Substitutions in an antibody Fv designed against an EthD domain-containing protein

The target is an EthD domain-containing protein from the fungal group leotiomyceta. The site is a mostly helical surface on which exposed hydrophobic side chains lie among amide and charged residues, several of them basic.

Target sequence, possibly a single domain of the protein: MTSTRQPQQLYAITIFGYKKEGMDEKEYHDYVSKSHAGHLKALLAKNHIVSYTMQHNTSQTRALLGQIHPGITAEKEADCDMVVQIVFRDIQDYLRVRQDPHWINVVNPDHVNFADGKRTKFVTGWYEIHVTNGLVVSK

Starting heavy and light variable domains: VH: QVQLVQSGAEVKKPGASVKVSCKASGYTFTIYLMHWVRQAPGQGLEWMGYISPLNGDTKYNEKFKGKATMTSDTSASTAYMELSSLRSDDTAVYYCARGLEVGGNVFAYWGQGTTVTVSS VL: DIVMTQSPSTLSASVGDRVTITCKASQSIDYKLAWYQQKPGKAPKLLISDADDLQSGVPSRFSGSGSGTEFTLTISSLQPDDFATYFCQQHLYAPLTFGQGTKLEIK

Here is the predicted structure of the unmutated complex.
Amino acid sequence: MTSTRQPQQLYAITIFGYKKEGMDEKEYHDYVSKSHAGHLKALLAKNHIVSYTMQHNTSQTRALLGQIHPGITAEKEADCDMVVQIVFRDIQDYLRVRQDPHWINVVNPDHVNFADGKRTKFVTGWYEIHVTNGLVVSK
Amino acid sequence: QVQLVQSGAEVKKPGASVKVSCKASGYTFTIYLMHWVRQAPGQGLEWMGYISPLNGDTKYNEKFKGKATMTSDTSASTAYMELSSLRSDDTAVYYCARGLEVGGNVFAYWGQGTTVTVSS
Amino acid sequence: DIVMTQSPSTLSASVGDRVTITCKASQSIDYKLAWYQQKPGKAPKLLISDADDLQSGVPSRFSGSGSGTEFTLTISSLQPDDFATYFCQQHLYAPLTFGQGTKLEIK
């Protein structure tokens, strides 16, 4: 009997980000999407990070929530401006990123140009993909 | 418990070199930066640089580039700093320090200090 | 290089006093400021990171505040153990830099 290989377990850190006071909304999202991500993505790939994604929460896209959940109250709507996920197979891959001189001296300091860092929240968990590119992922 | 234990005091003549050691215990040595900080007699603190024991990467304060060489031995959980071409103004206490966080620049744990005295 | 300037250089106070030490950065460091305590012949001890995050085991009479270029360390009611030299440190940009220190002496 041939053994079936099991999918390797994925993990994620999810980062809930907030725009720096006084920064223009479009400027914030453009900066994070282009400049900040541009500093980080090659370093993540070098360290075998599986996925680096951003969800940009703008005043325009927030209106979509009212179409999904008519009458939703403000207390049920998350107030973060950005949701970032970094997906990895081994926490050591992400810890290597955090110890890299490029992270320390370029990526991490860049946060002062756009982020209200004292408000930033983090969560970790295990991560599953059930549908990707419009296709159901088989167990 | 995290501990950083440094080598003993050194008295040197101008032109000599010295290698200070910092032996770490109580944590995974390779995942935290090791910083070096000096304090001249009666003076404030001055950051010299760091080494990543994971891969040997270093960052030096430009003031000490060419003066200080930082290395590590992961099998011994020990960081080293060598000072070359010593002058009397290199007289100071030299500390190793570990960051609060992985890749961090806040010094949560400190060695006891190594006094290096340079006199003719 | 970011210059960190502390004031005062020396502060005389009595047990029970409230004291405030100021640290100014030559450019914005956001909230990336740490405070250390150092007693003679000893290594510095971390008190506060990120301007106001009190470290575990540090008494609650210590507090920090500030952002941008101006920061304060406050000791609400001095105890005998608090007489020491205090340093601020910016931890945003290399080279990492310290203030020149504030010596807190018993009056």

All structures and binding outcomes described here are computed predictions, not measurements. Numbering is sequential along each chain and follows no antibody scheme. Binder residues are marked heavy or light, and unmarked residues belong to the target.

At the start, the heavy chain covers the stretch from Leu95 to Asn105, with hydrogen bonds clustered on Gln99. The light chain rests against Pro109, Val112 and Gly117 and pairs its aspartates with Lys20 and Lys118. Each round modifies the best design so far.

Round 1 introduces heavy Ile31Tyr, heavy Leu33Ile and light Asp52His, and predicted binding deteriorates sharply. Beforehand, heavy Ile31 touches Leu95 and makes a backbone hydrogen bond to Gln99, heavy Leu33 meets Ile104, and light Asp52 forms a salt bridge with Lys118. The variant cannot be placed reliably, so crowding by tyrosine and loss of the charge pair are only possible causes. The starting design is retained.

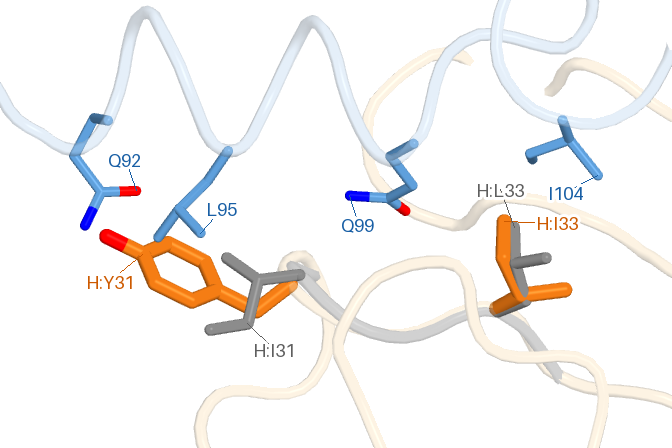
Heavy Leu33Ile and Ile31Tyr are overlaid on the earlier pose near target Gln92, Leu95, Gln99 and Ile104, with old side chains gray, new ones orange and target residues blue. Throughout, dashed lines are the polar contacts of just the one model drawn; some don't hold up in repeat predictions, and the text doesn't count them.

In round 2, with heavy Ile31Thr, the modelled interaction benefits. Threonine gives up the packing against Leu95 but keeps the backbone hydrogen bond to Gln99, while heavy Val102 gains a backbone hydrogen bond to Arg98. A smaller, more polar branched side chain may let the neighboring loops settle more favorably. The substitution is carried forward.

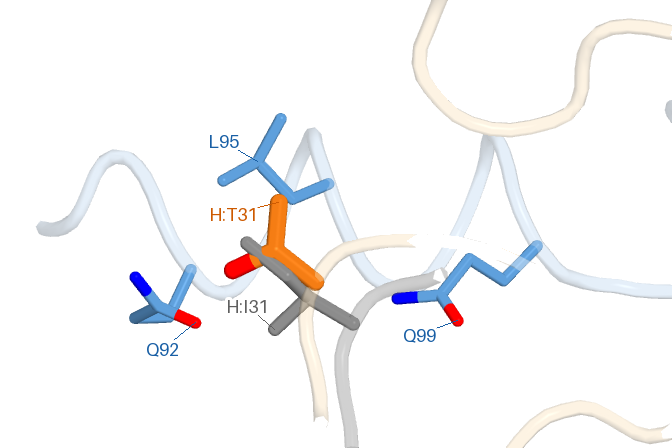
Heavy Ile31Thr is shown with target Gln92, Leu95 and Gln99.

The round 3 variant, heavy Thr31Arg with heavy Leu33Ala, is predicted to perform far worse than the best design so far. No dependable pose emerges. A long cationic side chain may disturb the backbone bond to Gln99, and alanine may be too short to reach Ile104 as leucine does, but the effects cannot be separated. Neither is kept.

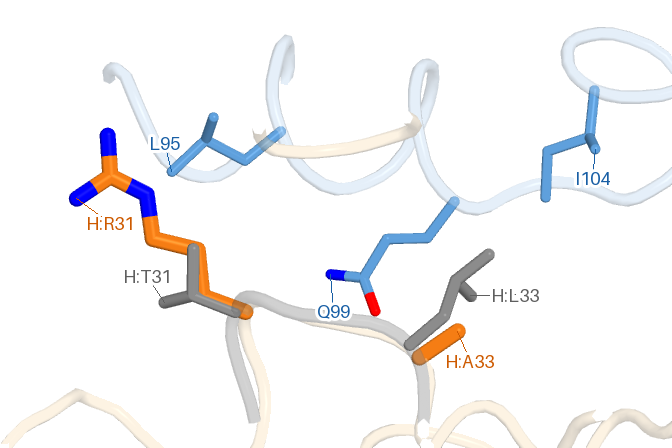
Heavy Thr31Arg and Leu33Ala are overlaid on the earlier pose near target Leu95, Gln99 and Ile104.

In round 4, light Lys32Tyr is essentially inconsequential for predicted binding. The lysine has no consistent partner on the target, whereas the tyrosine lies against Val112. This added hydrophobic contact is apparently insufficient by itself, and the substitution is not adopted in this round.

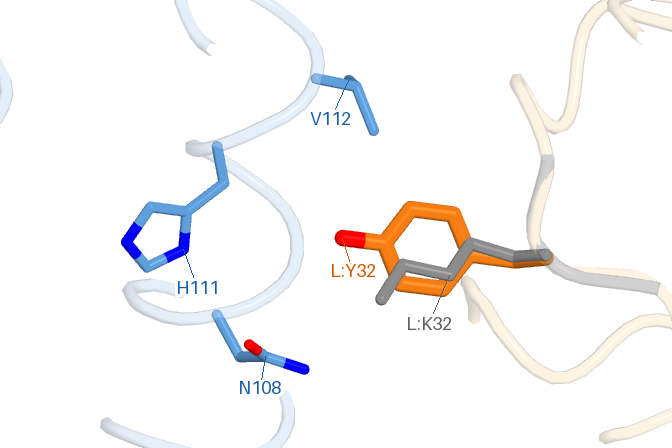
Light Lys32Tyr is shown with target Asn108, His111 and Val112.

Carrying heavy Thr31Ile, Val102Ile and Val106Pro in round 5, the binder is greatly impaired in computed binding. Previously, heavy Thr31 bonds to Gln99, heavy Val102 engages Leu95 and Arg98, and heavy Val106 has no stable contact. The variant's placement is uncertain. Reversing the round 2 gain probably contributes, and proline may distort the third heavy-chain loop. The set is discarded.

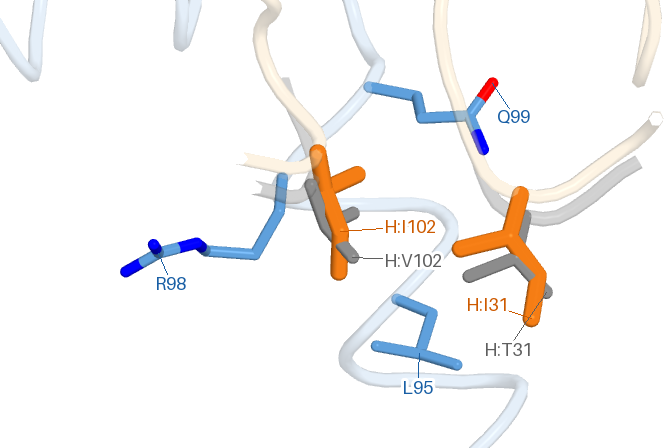
Heavy Val102Ile and Thr31Ile are shown with target Leu95, Arg98 and Gln99.

Following heavy Leu33His, Ser52Tyr and Leu54Lys in round 6, predicted binding is strongly reduced. The original residues respectively contact Ile104, hydrogen-bond to Gln99, and lie along Arg96 and Gln99. The variant has no reliable pose to inspect, but tyrosine could crowd Gln99 and lysine could repel Arg96. The round 2 design stands.

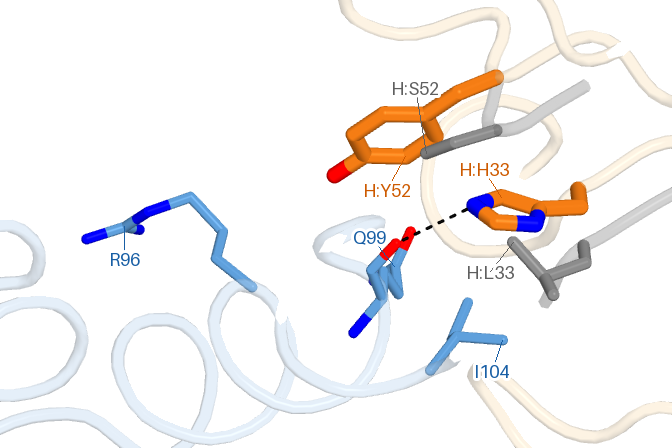
Heavy Leu33His and Ser52Tyr are shown with target Arg96, Gln99 and Ile104.

Round 7 introduces light Asp30Leu, and predicted binding deteriorates sharply. The aspartate forms a salt bridge with Lys20 and touches Val112, whereas the leucine variant finds no well-defined binding mode. As this is the only change, the charge pair appears important, and the aspartate stays.

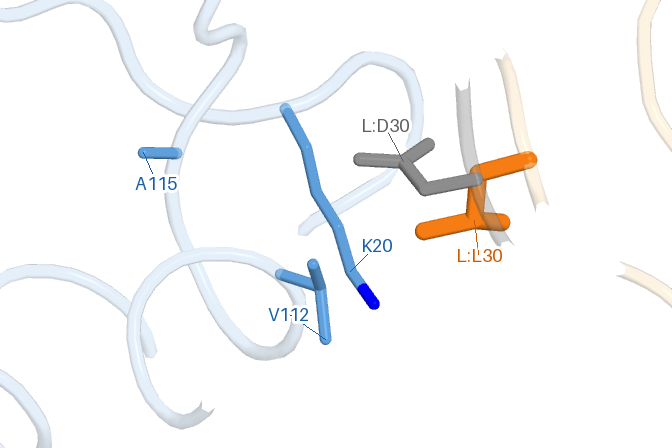
Light Asp30Leu is shown with target Lys20, Val112 and Ala115.

In round 8, with heavy Leu33Ile, heavy Lys59Gln and light Lys32Tyr, the modelled interaction benefits. Heavy position 33 shifts its packing from Ile104 to Gln99. Heavy Gln59 hydrogen-bonds to Asn105, which the lysine only rested against, while heavy Tyr50 loses its bond to that residue. Light Tyr32 again covers Val112. Its neutral result in round 4 suggests that the gain involves the heavy-chain changes, though neither is isolated. All three are carried forward.

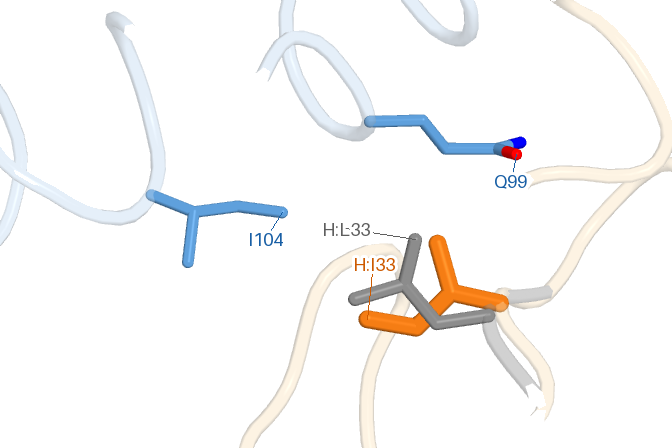
Heavy Leu33Ile is shown with target Gln99 and Ile104.

The round 9 variant, heavy Thr31Leu with heavy Gln59Lys, is predicted to perform worse than the best design so far. In this comparison, both residues at heavy position 31 touch Leu95 and bond to Gln99. The restored lysine only grazes Asn105, heavy Tyr50 regains its bond there, and heavy Ile33 loses its packing on Gln99. An amide may therefore suit Asn105 better, although leucine could share the blame. Both substitutions are dropped.

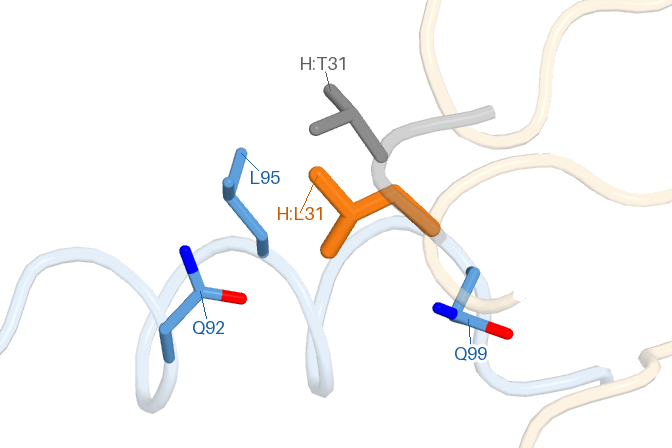
Heavy Thr31Leu is shown with target Gln92, Leu95 and Gln99.

In round 10, heavy Asn55Thr and Asp57Leu are together beneficial for predicted binding. Threonine preserves the contact with Arg96. Leucine keeps the contact with Pro101 while removing a negative charge close to Asp100. Less repulsion and a nonpolar partner for the proline ring plausibly explain the gain, though neither change is tested alone. Both are carried forward.

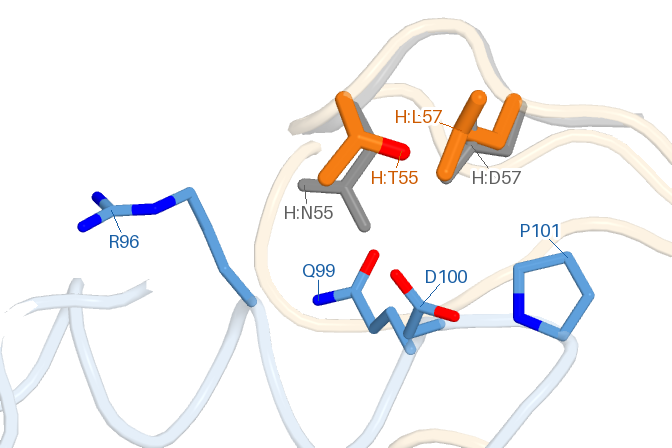
Heavy Asp57Leu and Asn55Thr are shown with target Arg96, Gln99, Asp100 and Pro101.

Carrying heavy Thr31Ser, Thr55Arg and Val102Ile in round 11, the binder is greatly impaired in computed binding. Serine retains the backbone bond to Gln99, and isoleucine reaches Arg98 as well as Leu95. Arginine still lies against Arg96 but brings positive charge close to both it and Lys46. Repulsion is the most visible candidate cause, although the other changes may contribute. None is kept.

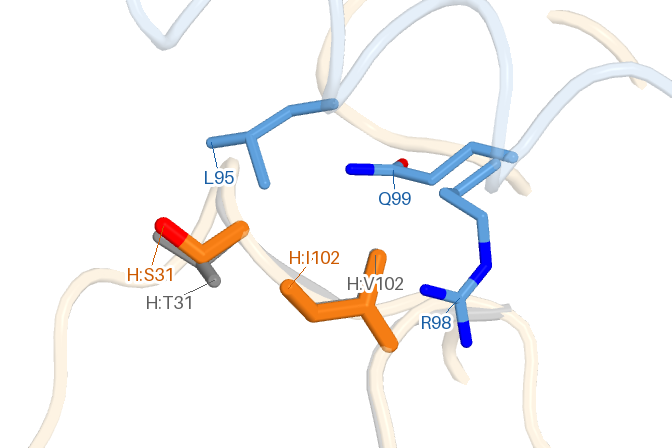
Heavy Val102Ile and Thr31Ser are shown with target Leu95, Arg98 and Gln99.

Following light Tyr31Thr in round 12, predicted binding is strongly reduced. Tyrosine spans Gly117 and Lys118, whereas threonine reaches only Lys118, and a contact gained between heavy Thr31 and Leu95 does not compensate. The broad ring probably covers the exposed glycine backbone as a short side chain cannot, and it is retained.

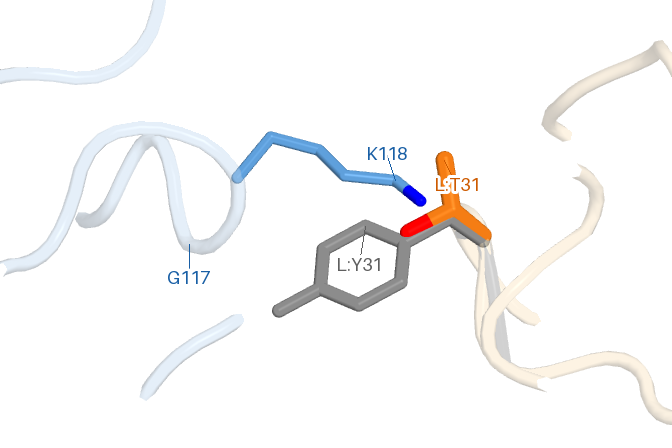
Light Tyr31Thr is shown with target Gly117 and Lys118.

Round 13 introduces heavy Thr30Ser, Tyr50Asn and Gly103Glu, and predicted binding deteriorates sharply. Serine preserves the backbone bond to Gln99, but asparagine loses the tyrosine's contact with Ile104. Where glycine only skims the target, glutamate lies against Arg98, Trp103 and Ile104 and forms a salt bridge with Arg98. Loss of aromatic packing or of glycine's flexibility may outweigh these additions. The set is discarded.

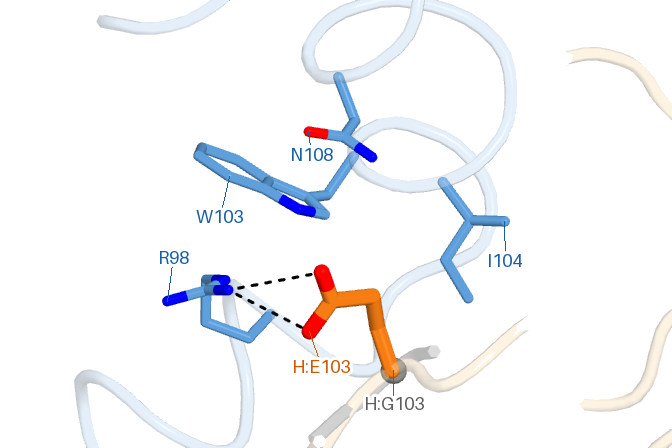
Heavy Gly103Glu is shown with target Arg98, Trp103, Ile104 and Asn108.

In round 14, with heavy Ile33Ala and Ala108Asp, the modelled interaction suffers greatly. Alanine scarcely reaches Gln99, and packing is also lost between heavy Leu54 and Gln99 and between heavy Val102 and Leu95, although heavy Tyr50 gains a bond to the Gln99 backbone. The interface appears to loosen. Heavy position 108 has no consistent target contact in either form, so contacts do not reveal its role. Neither change is kept.

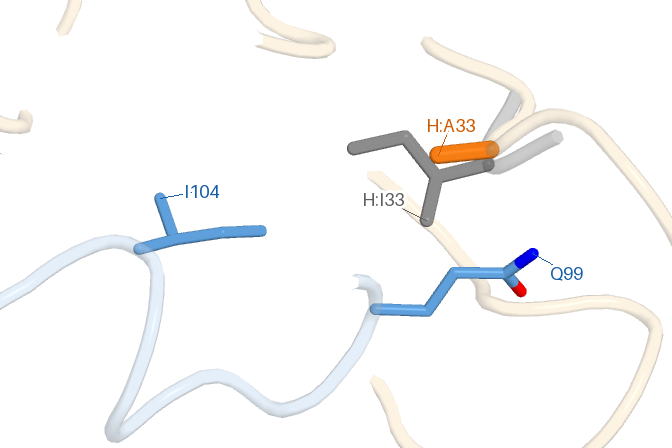
Heavy Ile33Ala is shown with target Gln99 and Ile104.

The best design overall is that of round 10, which carries heavy Ile31Thr, Leu33Ile, Asn55Thr, Asp57Leu and Lys59Gln together with light Lys32Tyr. Its interface is modelled with confidence, and it is predicted to bind far better than the starting design.

Final sequences: VH: QVQLVQSGAEVKKPGASVKVSCKASGYTFTTYIMHWVRQAPGQGLEWMGYISPLTGLTQYNEKFKGKATMTSDTSASTAYMELSSLRSDDTAVYYCARGLEVGGNVFAYWGQGTTVTVSS VL: DIVMTQSPSTLSASVGDRVTITCKASQSIDYYLAWYQQKPGKAPKLLISDADDLQSGVPSRFSGSGSGTEFTLTISSLQPDDFATYFCQQHLYAPLTFGQGTKLEIK

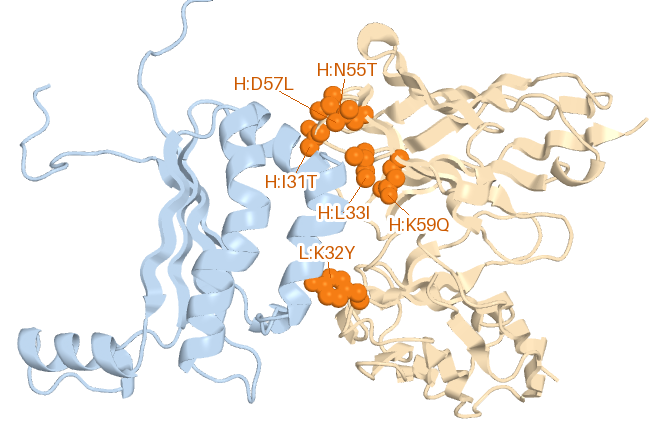
The whole final complex is shown with the target pale blue, the binder pale orange and side chains that differ from the start as orange spheres.

The predictions favor a heavy chain that surrounds Gln99, with backbone hydrogen bonds from heavy Thr30 and Thr31, a small hydrogen-bonding residue at heavy 52, and aliphatic bulk at heavy 33 and 54. Threonine is preferred to isoleucine at heavy 31. Nearby, they favor hydrophobic partners for Leu95, Pro101 and Ile104, supplied by heavy Val102, heavy Leu57 and heavy Tyr50, along with a neutral residue at heavy 55 and an amide at heavy 59 facing Asn105. Most of these preferences are inferred from combined substitutions.

On the light chain, single substitutions support an acidic residue at light 30 for Lys20 and an aromatic ring at light 31 over Gly117 and Lys118. Light Asp50, Asp52 and Asp53 also engage target Lys118, while light Tyr32, Leu92 and Tyr93 cover the target patch formed by Pro109 and Val112. The predictions argue against placing like charges near Arg96, Lys46 or Asp100, shortening the side chains at heavy 33, heavy 50 or light 31, and assuming that an added contact is necessarily a gain.